# Side-chain changes in a minibinder against an EF-hand domain-containing protein

Target, an EF-hand domain-containing protein: MPKSNSIPISKQLSSIKALGKGSELEKAIATTILVYNSRAGNDGKMSKTEVKDLLHTQFQNFTQGQEAKPKYKELMKDLDEDSTGQMAFEDFMILLLSMTLMSDLFNEIRQTKNTK

Starting binder, 94 residues: DDDENMSREEVIEELEKYLEELIKKYEKDPNYKKIFEEDPEYAARIKTNFKILIYVVIIISSGSGKMSISEQKKMFESLFEKYLKRAAKLYFLN

Predicted starting complex, target first:
């Protein structure tokens, strides 16, 4: 089957919306898949350089101001040490989820809820 | 079984049950139990993100006509372990 399987992902997004599940999380995952697929090669994978560029251009709230911080540097070091040289979508999602655990970004969100 | 008869909802249910089994296993694992015992807020964030991985597995499997529920569980456990290992590394890094 040709790499046009990314078109069925767009249909899956429409189906999720039509089912009325409506979760912001499901919509966010679907959007992430579409953005990732627009940059992935024919094998559905991205180089580590392309992953870093995607993070800086499309996920800048996760990366802006974080690049010098030890936890961010550790995540990028782990990415560079991965043996394949290419990252699949599922590994990119693990990277994003790991970034949500970094206290600086998440703490700002929590403090907004607590300080009213 | 390679079961094309399972609905999306049924697959989600099976993977959520498997997730609960994996969490119980790893909450007792010496490498991870300290996180679950001492930091319930961090543990809760880890657990919420595991549900995202269910959808990652389902989306990948829907692009393949070959993934049985057994194969989806195997992929899910692999992603579960990769994520948990990274979450623990970040937790203990200062």
């Amino acid at each position: 089957m040709p790499k046009s399987n990314s078109i069925p992902i767009s249909k899956q997004l429409s189906s999720i919306k039509a089912l009325g599940k409506g979760s912001e999380l499901e919509k966010a995952i679907a959007t992430t898949i579409l953005v990732y697929n627009s940059r992935a090669g024919n094998d559905g994978k991205m180089s580590k350089t392309e992953v870093k560029d995607l993070l800086h251009t499309q996920f800048q709230n996760f990366t802006q101001g974080q690049e010098a911080k030890p936890k961010y540097k550790e995540l990028m070091k782990d990415l560079d040490e991965d043996s394949t040289g290419q990252m699949a979508f599922e590994d990119f999602m693990i990277l994003l989820l790991s970034m949500t655990l970094m206290s600086d970004l998440f703490n700002e969100i929590r403090q907004t809820k607590n300080t009213k | 079984d390679d079961d094309e008869n399972m609905s999306r909802e049924e697959v989600i249910e099976e993977l959520e049950k498997y997730l609960e089994e994996l969490i119980k296993k790893y909450e007792k694992d010496p490498n991870y139990k300290k996180i679950f015992e001492e930091d319930p807020e961090y543990a809760a964030r880890i657990k919420t993100n595991f549900k995202i991985l269910i959808y990652v597995v389902i989306i990948i499997s829907s692009g393949s006509g070959k993934m049985s529920i057994s194969e989806q569980k195997k992929m899910f456990e692999s992603l579960f372990e990769k994520y948990l290992k990274r979450a623990a590394k970040l937790y203990f890094l200062n």

The site was a helical surface of the target, where hydrophobic residues including Ile29, Met93, Ile94, Leu97 and Leu101 lay among charged ones such as Glu26, Lys71, Glu74, Glu90 and Asp91. The binder met it mainly with helices 3 and 4. All structures and outcomes below came from computer prediction, and none was measured in a laboratory. The starting binder served as the first running best.

## The hydrophobic face beneath helices 3 and 4

Design 1 combined Lys82Tyr, Tyr83Phe and Ala87Ile. Lys82 had formed a salt bridge with target Asp91, Tyr83 had rested on target Ile94, Leu97 and Leu101, and Ala87 had grazed the last of these. The set was predicted to be strongly affinity-reducing. No reliable binding arrangement emerged. Loss of the charge pair was one plausible cause.

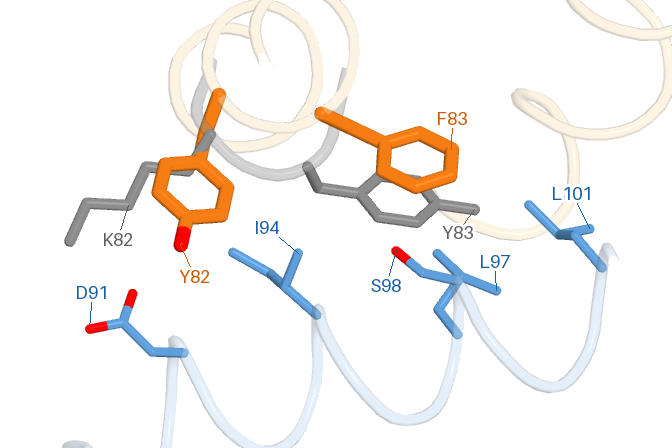
Tyr83Phe and Lys82Tyr near target Asp91, Ile94, Leu97 and Leu101, with old side chains gray, new ones orange and target residues blue. In every panel, a dashed line is a polar contact in that particular model; some don't hold up in repeat predictions, and the text doesn't count them.

Design 2 joined Tyr83Phe to Arg8Glu and Leu90Phe. Arg8 had only brushed target Ile16, while Leu90 had lain against target Lys71, Leu75 and Ser98. Predicted binding strength seemed about level with the running best, which was retained. Phe83 still covered target Leu97 and Leu101, Phe90 added target Glu74 and Leu101, and Glu8 met target Leu19. The hydroxyl of Tyr83 therefore appeared dispensable.

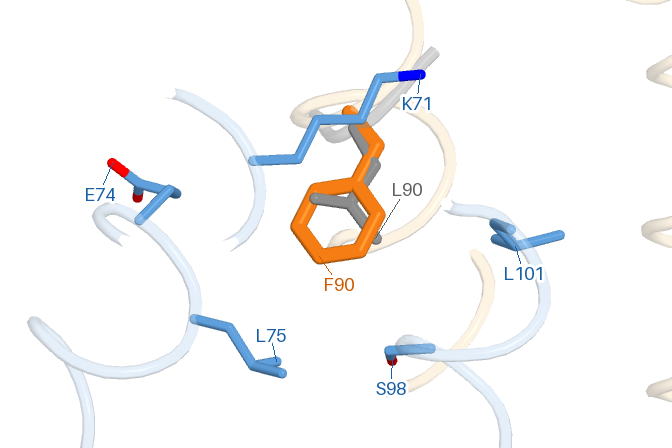
Leu90Phe among target Lys71, Glu74, Leu75, Ser98 and Leu101.

Design 3 carried Tyr55Ser, Val56Asn and Leu93Lys. Tyr55 had hydrogen-bonded to target Glu26, Val56 had touched target Glu90 and Met93, and Leu93 had met target Pro70, Lys71 and Glu74. These changes yielded a binder expected to grip far less firmly. Lys93 kept the same partners, but Ser55 made no lasting contact. Asn56 put a polar amide against target Ile29, Phe89 and Met93, probably a poor match for nonpolar surroundings.

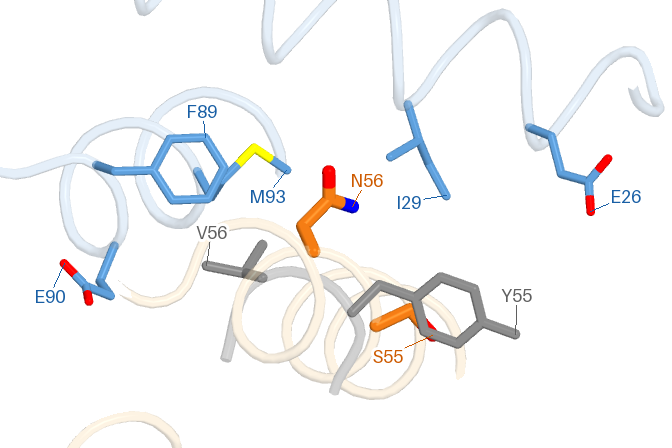
Val56Asn and Tyr55Ser beside target Glu26, Ile29, Phe89, Glu90 and Met93.

Design 4 introduced Leu53Trp, Lys82Val and Leu90Lys, replacing the residues that met target Leu97, Asp91 and Leu75, respectively. The prediction classed it as sharply affinity-reducing, and its placement on the target was uncertain. The bulky tryptophan, the missing salt bridge and a new positive charge near target Lys71 could each have contributed.

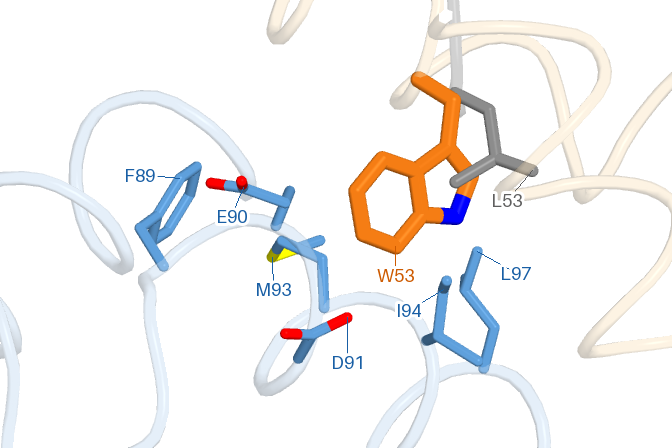
Leu53Trp, laid onto the earlier design's pose, near target Met93, Ile94 and Leu97.

Design 5 comprised Arg45Gln, Lys82Val and Tyr83Arg. Arg45 had leaned on target Phe106, while Lys82 and Tyr83 had both touched target Ile94. Modelled binding strength was far lower than for the running best. No dependable complex was obtained, possibly because charge had been removed beside an acid and added over a hydrophobic patch.

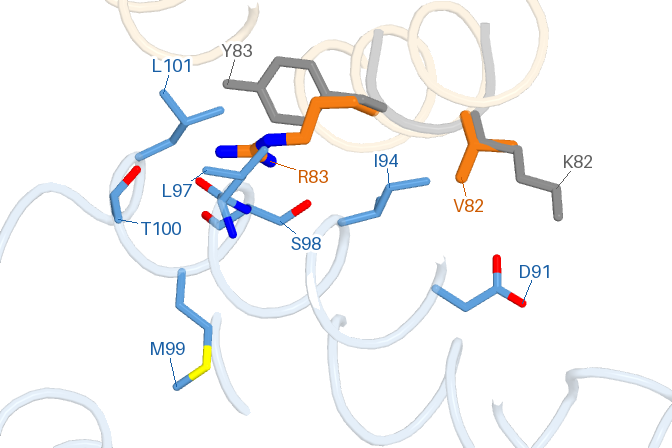
Tyr83Arg and Lys82Val, laid onto the earlier design's pose, near target Asp91, Ile94, Leu97 and Leu101.

## The rim and the adjoining nonpolar contacts

Design 6 made Ser62Leu, Met75Tyr and Leu93Thr. Ser62 had hydrogen-bonded to target Gln12, Met75 had lacked a stable partner, and Leu93 had lain along target Pro70, Lys71 and Glu74. The resulting binder was predicted to grip more firmly and became the running best. Leu62 reached target Leu19, Tyr75 hydrogen-bonded to target Glu90, and both Thr93 and Leu90 made backbone hydrogen bonds with target Lys71. These additions may have secured the rim, although no single change could be credited.

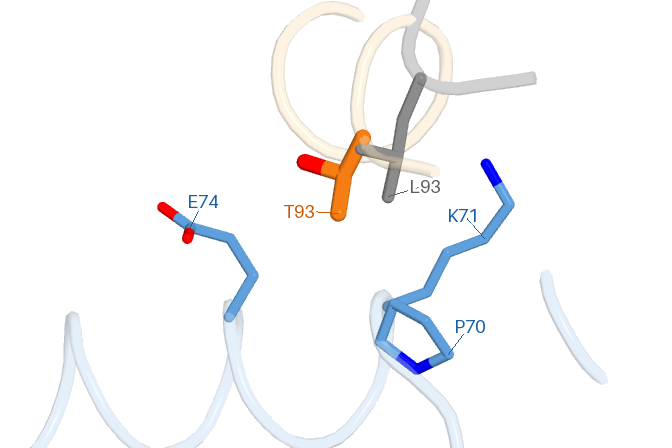
Leu93Thr beside target Pro70, Lys71 and Glu74.

Design 7 applied Ile52Asp, Leu53Ala and Tyr83Ile to this new running best. All the old side chains had touched target Leu97, and Ile52 had also met target Leu25. The computed effect was heavily affinity-reducing, with no trustworthy docking arrangement. Introducing an acid while shrinking nearby side chains likely undid the hydrophobic seal around target Leu97.

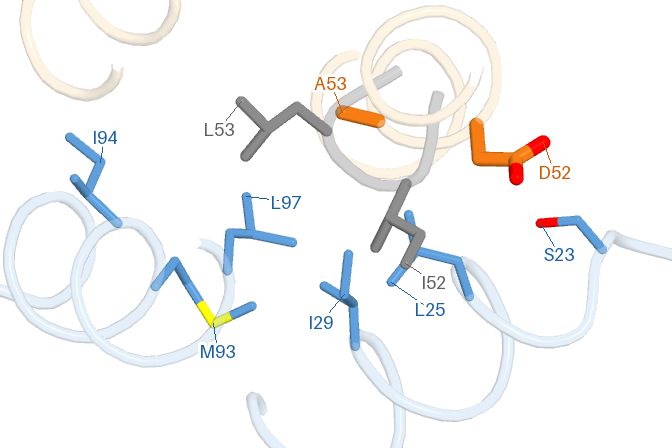
Ile52Asp and Leu53Ala near target Leu25, Ile29, Ile94 and Leu97.

Design 8 combined Arg8Met, Leu79Asn and Leu90Ala. Arg8 had by then paired with target Glu26, Leu79 had touched target Glu90 and Ile94, and Leu90 had met target Lys71 and Ser98. Predicted binding strength fell below that of the running best. Met8 had no persistent contact, and Asn79 kept the same neighbours with a more polar group. Ala90 retained the backbone hydrogen bond but packed only against target Met102. Reduced hydrophobic coverage by helix 4 was a reasonable explanation.

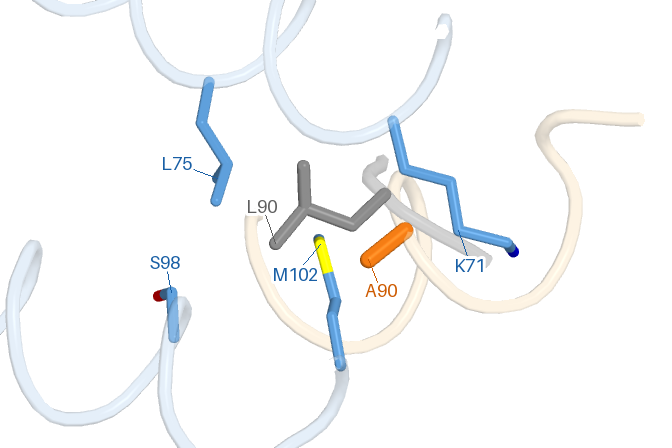
Leu90Ala among target Lys71, Leu75, Ser98 and Met102.

Design 9 contained Arg8Trp, Ile60Gln and Tyr91Phe. Arg8 had contacted target Leu19 and Glu26, Ile60 had skimmed target Phe89 and Glu90, and the Tyr91 backbone had bonded to target Lys71. This binder was expected to grip about as firmly as the running best and was not adopted. Trp8 kept only target Leu19, and Phe91 made little contact. Gln60 lay on target Phe89 and hydrogen-bonded to target Glu90, perhaps offsetting the lost polar interactions.

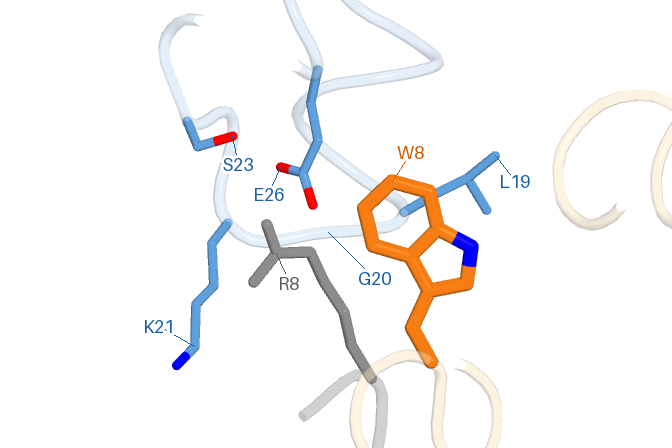
Arg8Trp near target Leu19, Ser23 and Glu26.

## Helix 3 and the flanking contacts

Design 10 brought together Ala44Gly, Asn49Glu and Tyr83Arg. Ala44 had made no regular contact, Asn49 had hydrogen-bonded to target Thr100 and the backbone of target Leu97, and Tyr83 had covered the adjacent hydrophobic patch. The combination was modelled as strongly affinity-reducing. The binder shifted, Glu49 and Arg83 both bonded to target Ser98, and binder Tyr42 and Ile46 left target Leu101. The patch seemed unable to accommodate these long, charged side chains in the original arrangement.

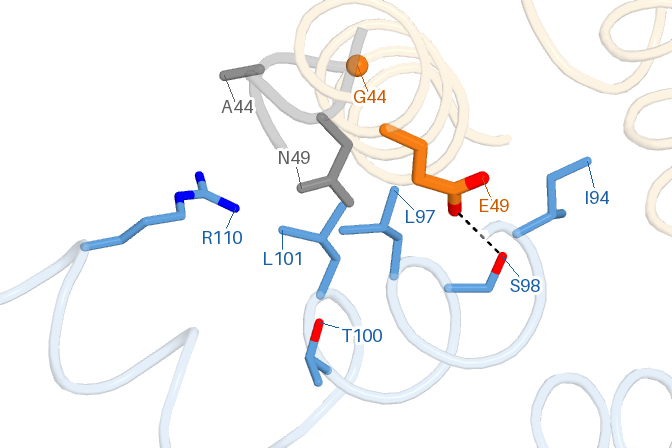
Asn49Glu and Ala44Gly with target Leu97, Ser98, Thr100 and Leu101.

Design 11 made Ile59Val, Ile60Ala and Leu90Phe. Ile59 had spanned target Ile16, Glu26, Ile29 and Ile33, Ile60 had made only glancing contacts, and Leu90 had met target Lys71 and Ser98. Binding was predicted to be weaker than for the running best. Val59 reached only target Ile29 and Ile33, while Phe90 spread more widely and binder Thr93 lost its backbone hydrogen bond. Because Phe90 had been tolerated in design 2, the shortened helix 3 side chains were the likelier cause.

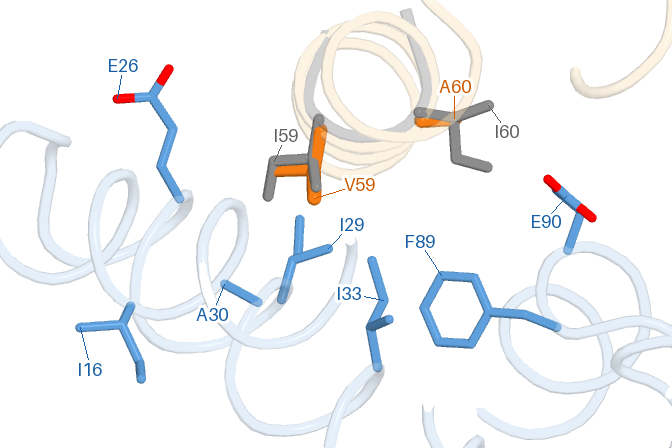
Ile59Val and Ile60Ala facing target Ile16, Ile29, Ile33 and Glu90.

Design 12 combined Leu62Gly with the reversions Tyr75Met and Thr93Leu. The old residues had contacted target Leu19, Glu90 and Lys71, respectively. The changes gave a binder computed to hold about as firmly as the running best, which stayed in place. Gly62 and Met75 had no lasting partners, and Leu93 lacked the backbone hydrogen bond. The contacts did not readily explain this tolerance, which cautioned against treating any gain in design 6 as essential.

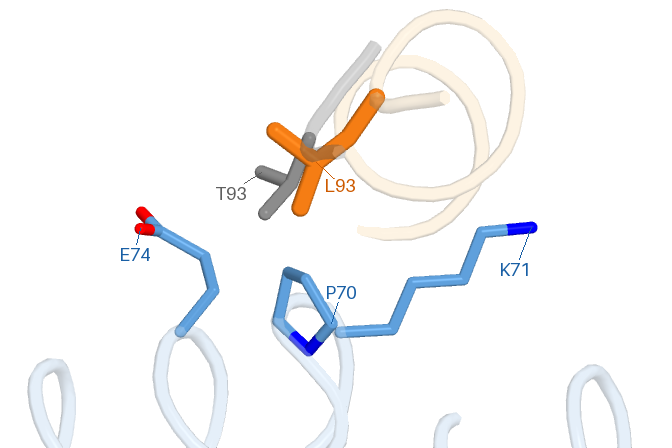
Thr93Leu beside target Pro70, Lys71 and Glu74.

Design 13 carried Arg8Ile, Tyr75His and Asn94Leu. Arg8 had paired with target Glu26, Tyr75 had bonded to target Glu90, and Asn94 had grazed target Pro70. The set was predicted to be roughly affinity-neutral and was not carried forward. Ile8 lay on target Leu19, while His75 and Leu94 hardly engaged the target. Binder Tyr55 regained its hydrogen bond to target Glu26, possibly compensating for the missing salt bridge.

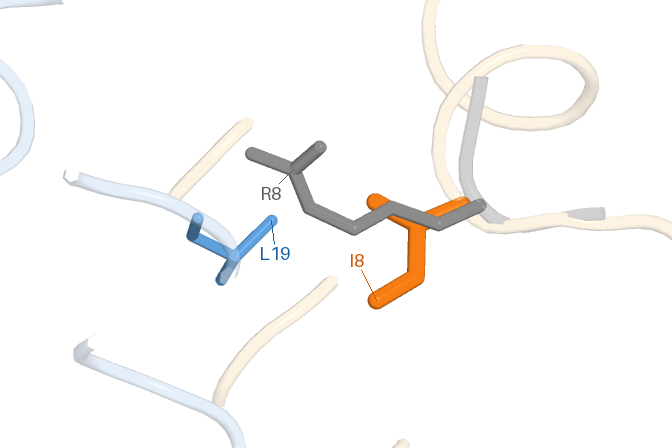
Arg8Ile beside target Leu19, with the old binder laid onto the new pose.

## The central face and its charged border

Design 14 introduced Arg8Glu, Tyr83Val and Ala87Lys. Arg8 had paired with target Glu26, Tyr83 had covered target Ile94, Leu97 and Leu101, and Ala87 had sat at that patch's edge. Expected binding strength was far below the running best, and the complex could not be placed reliably. Since Glu8 had been tolerated in design 2, suspicion fell on the lost aromatic ring and the new lysine beside hydrophobic surface.

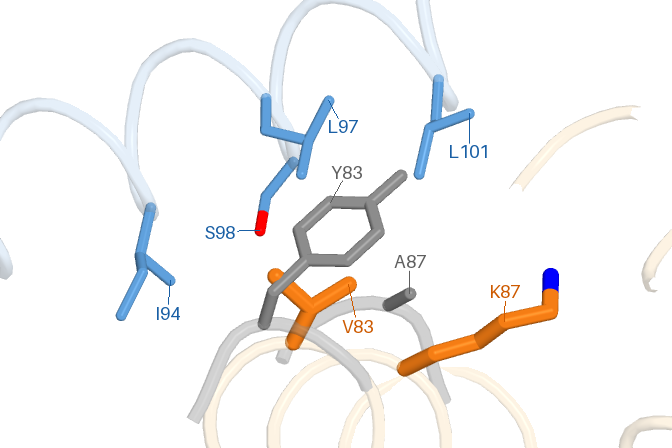
Tyr83Val and Ala87Lys near target Ile94, Leu97, Ser98 and Leu101.

Design 15 comprised Val56Glu, Lys82Tyr and Lys89Asn. Val56 had sat against target Ile29 and Met93, Lys82 had paired with target Asp91, and Lys89 with target Glu74 and Asp78. The variant was predicted to grip much less firmly, and no credible bound arrangement was found. Removing positive charges and placing an acid on nonpolar surface near target Glu90 probably worked against it.

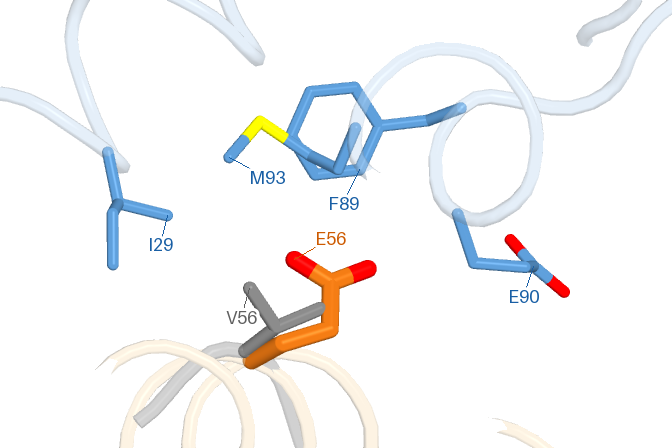
Val56Glu, laid onto the earlier design's pose, near target Ile29, Phe89, Glu90 and Met93.

Design 16 made Asn49Asp, Ile60Arg and Lys82Arg. Asn49 had bonded to target Leu97 and Thr100, Ile60 had skimmed target Phe89 and Glu90, and Lys82 had paired with target Asp91. The changes were predicted to be affinity-enhancing, and the design became the running best. Arg60 lay across target Ile33 and Phe89 and formed a salt bridge with target Glu90, which suited its nonpolar stem and charged tip. Arg82 preserved the bridge to target Asp91. Asp49 lost the hydrogen bonds, but binder Arg45 gained a bridge to target Asp104. Better charge pairing plausibly explained the joint gain.

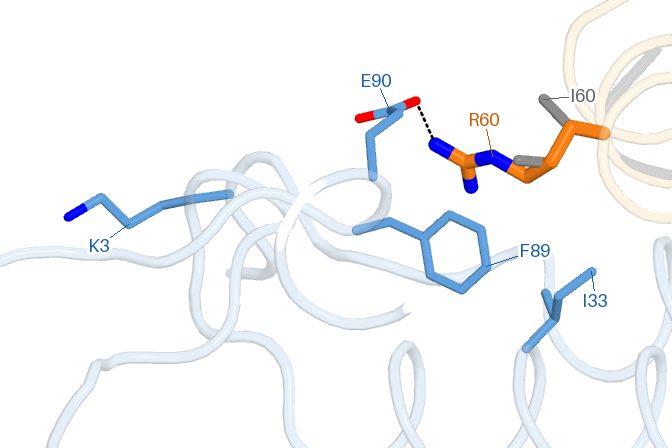
Ile60Arg with target Lys3, Ile33, Phe89 and Glu90.

Design 17 added Arg45Glu, Leu62Ile and Arg86Glu to that binder. Arg45 had engaged target Thr100, Leu101 and Asp104, Leu62 no longer had a steady partner, and Arg86 had made only faint contacts around target Leu75. Modelled binding strength was lower than for the running best. Glu45 merely brushed target Leu101, Ile62 stayed unengaged, and Glu86 touched target Leu75. Charge reversal near target Asp104 was the most apparent liability.

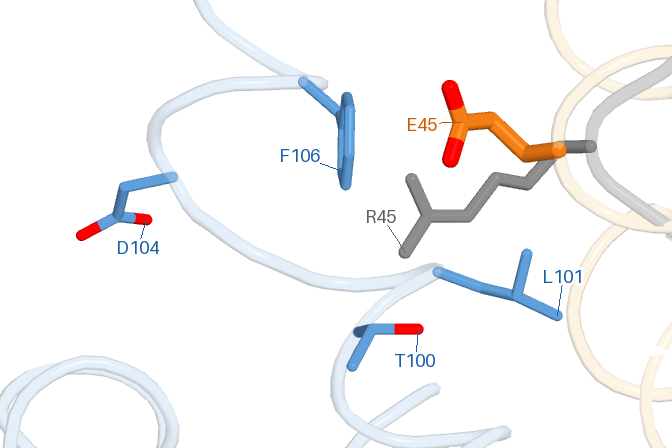
Arg45Glu near target Thr100, Leu101, Asp104 and Phe106.

Design 18 combined Ile59Arg, Arg82His and Leu90Ala. Ile59 had covered target Ile16, Ile29 and Ile33, Arg82 had paired with target Asp91, and Leu90 had lain among target Lys71, Glu74, Leu75 and Ser98. This yielded a binder expected to grip far less firmly. Arg59 left target Ile16 and Ile29 and bonded to target Asn37, His82 touched target Ile94 without the salt bridge, and Ala90 met only target Met102. The losses in packing and charge pairing probably compounded.

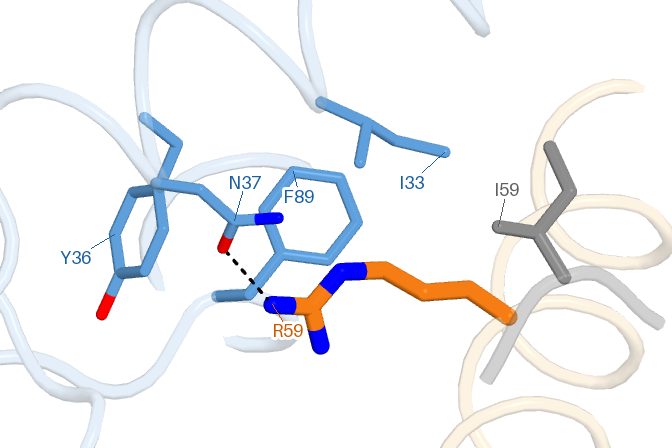
Ile59Arg near target Ile33, Tyr36, Asn37 and Phe89, with the old binder laid onto the new pose.

## The complete interface

Design 16 was the best overall, with a confidently modelled interface and better predicted binding than the starting binder. It carried Ser62Leu, Met75Tyr and Leu93Thr from design 6, together with Asn49Asp, Ile60Arg and Lys82Arg.

Final binder: DDDENMSREEVIEELEKYLEELIKKYEKDPNYKKIFEEDPEYAARIKTDFKILIYVVIIRSLGSGKMSISEQKKYFESLFERYLKRAAKLYFTN

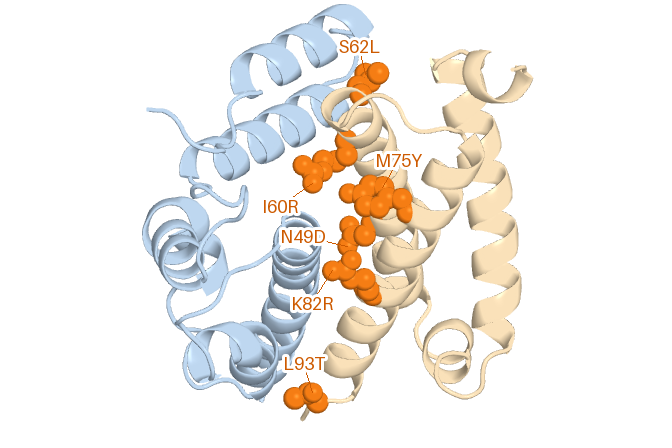
The whole final complex, with the target pale blue, the binder pale orange and side chains that differ from the start as orange spheres.

## What the predictions favored

Because changes came in groups, these preferences were inferred from recurring patterns. The predictions favored a hydrophobic centre, with binder Ile52, Leu53, Val56 and Ile59 covering the surface from target Ile29 to Leu97. They also favored an aromatic ring at binder position 83, over target Ile94 and Leu97, and a large nonpolar side chain at position 90, beside target Lys71 and Leu75.

Around that centre they favored positive binder residues facing target acids: lysine or arginine at 82 for Asp91, arginine at 60 for Glu90, and arginine at 45 for Asp104. Binder positions 8, 62, 75 and 93 appeared more permissive. The changes to avoid, on these predictions, were shrinking the central side chains, making them polar or charged, replacing the ring at 83 with a non-aromatic group, and removing the positive charge at 82 or 45.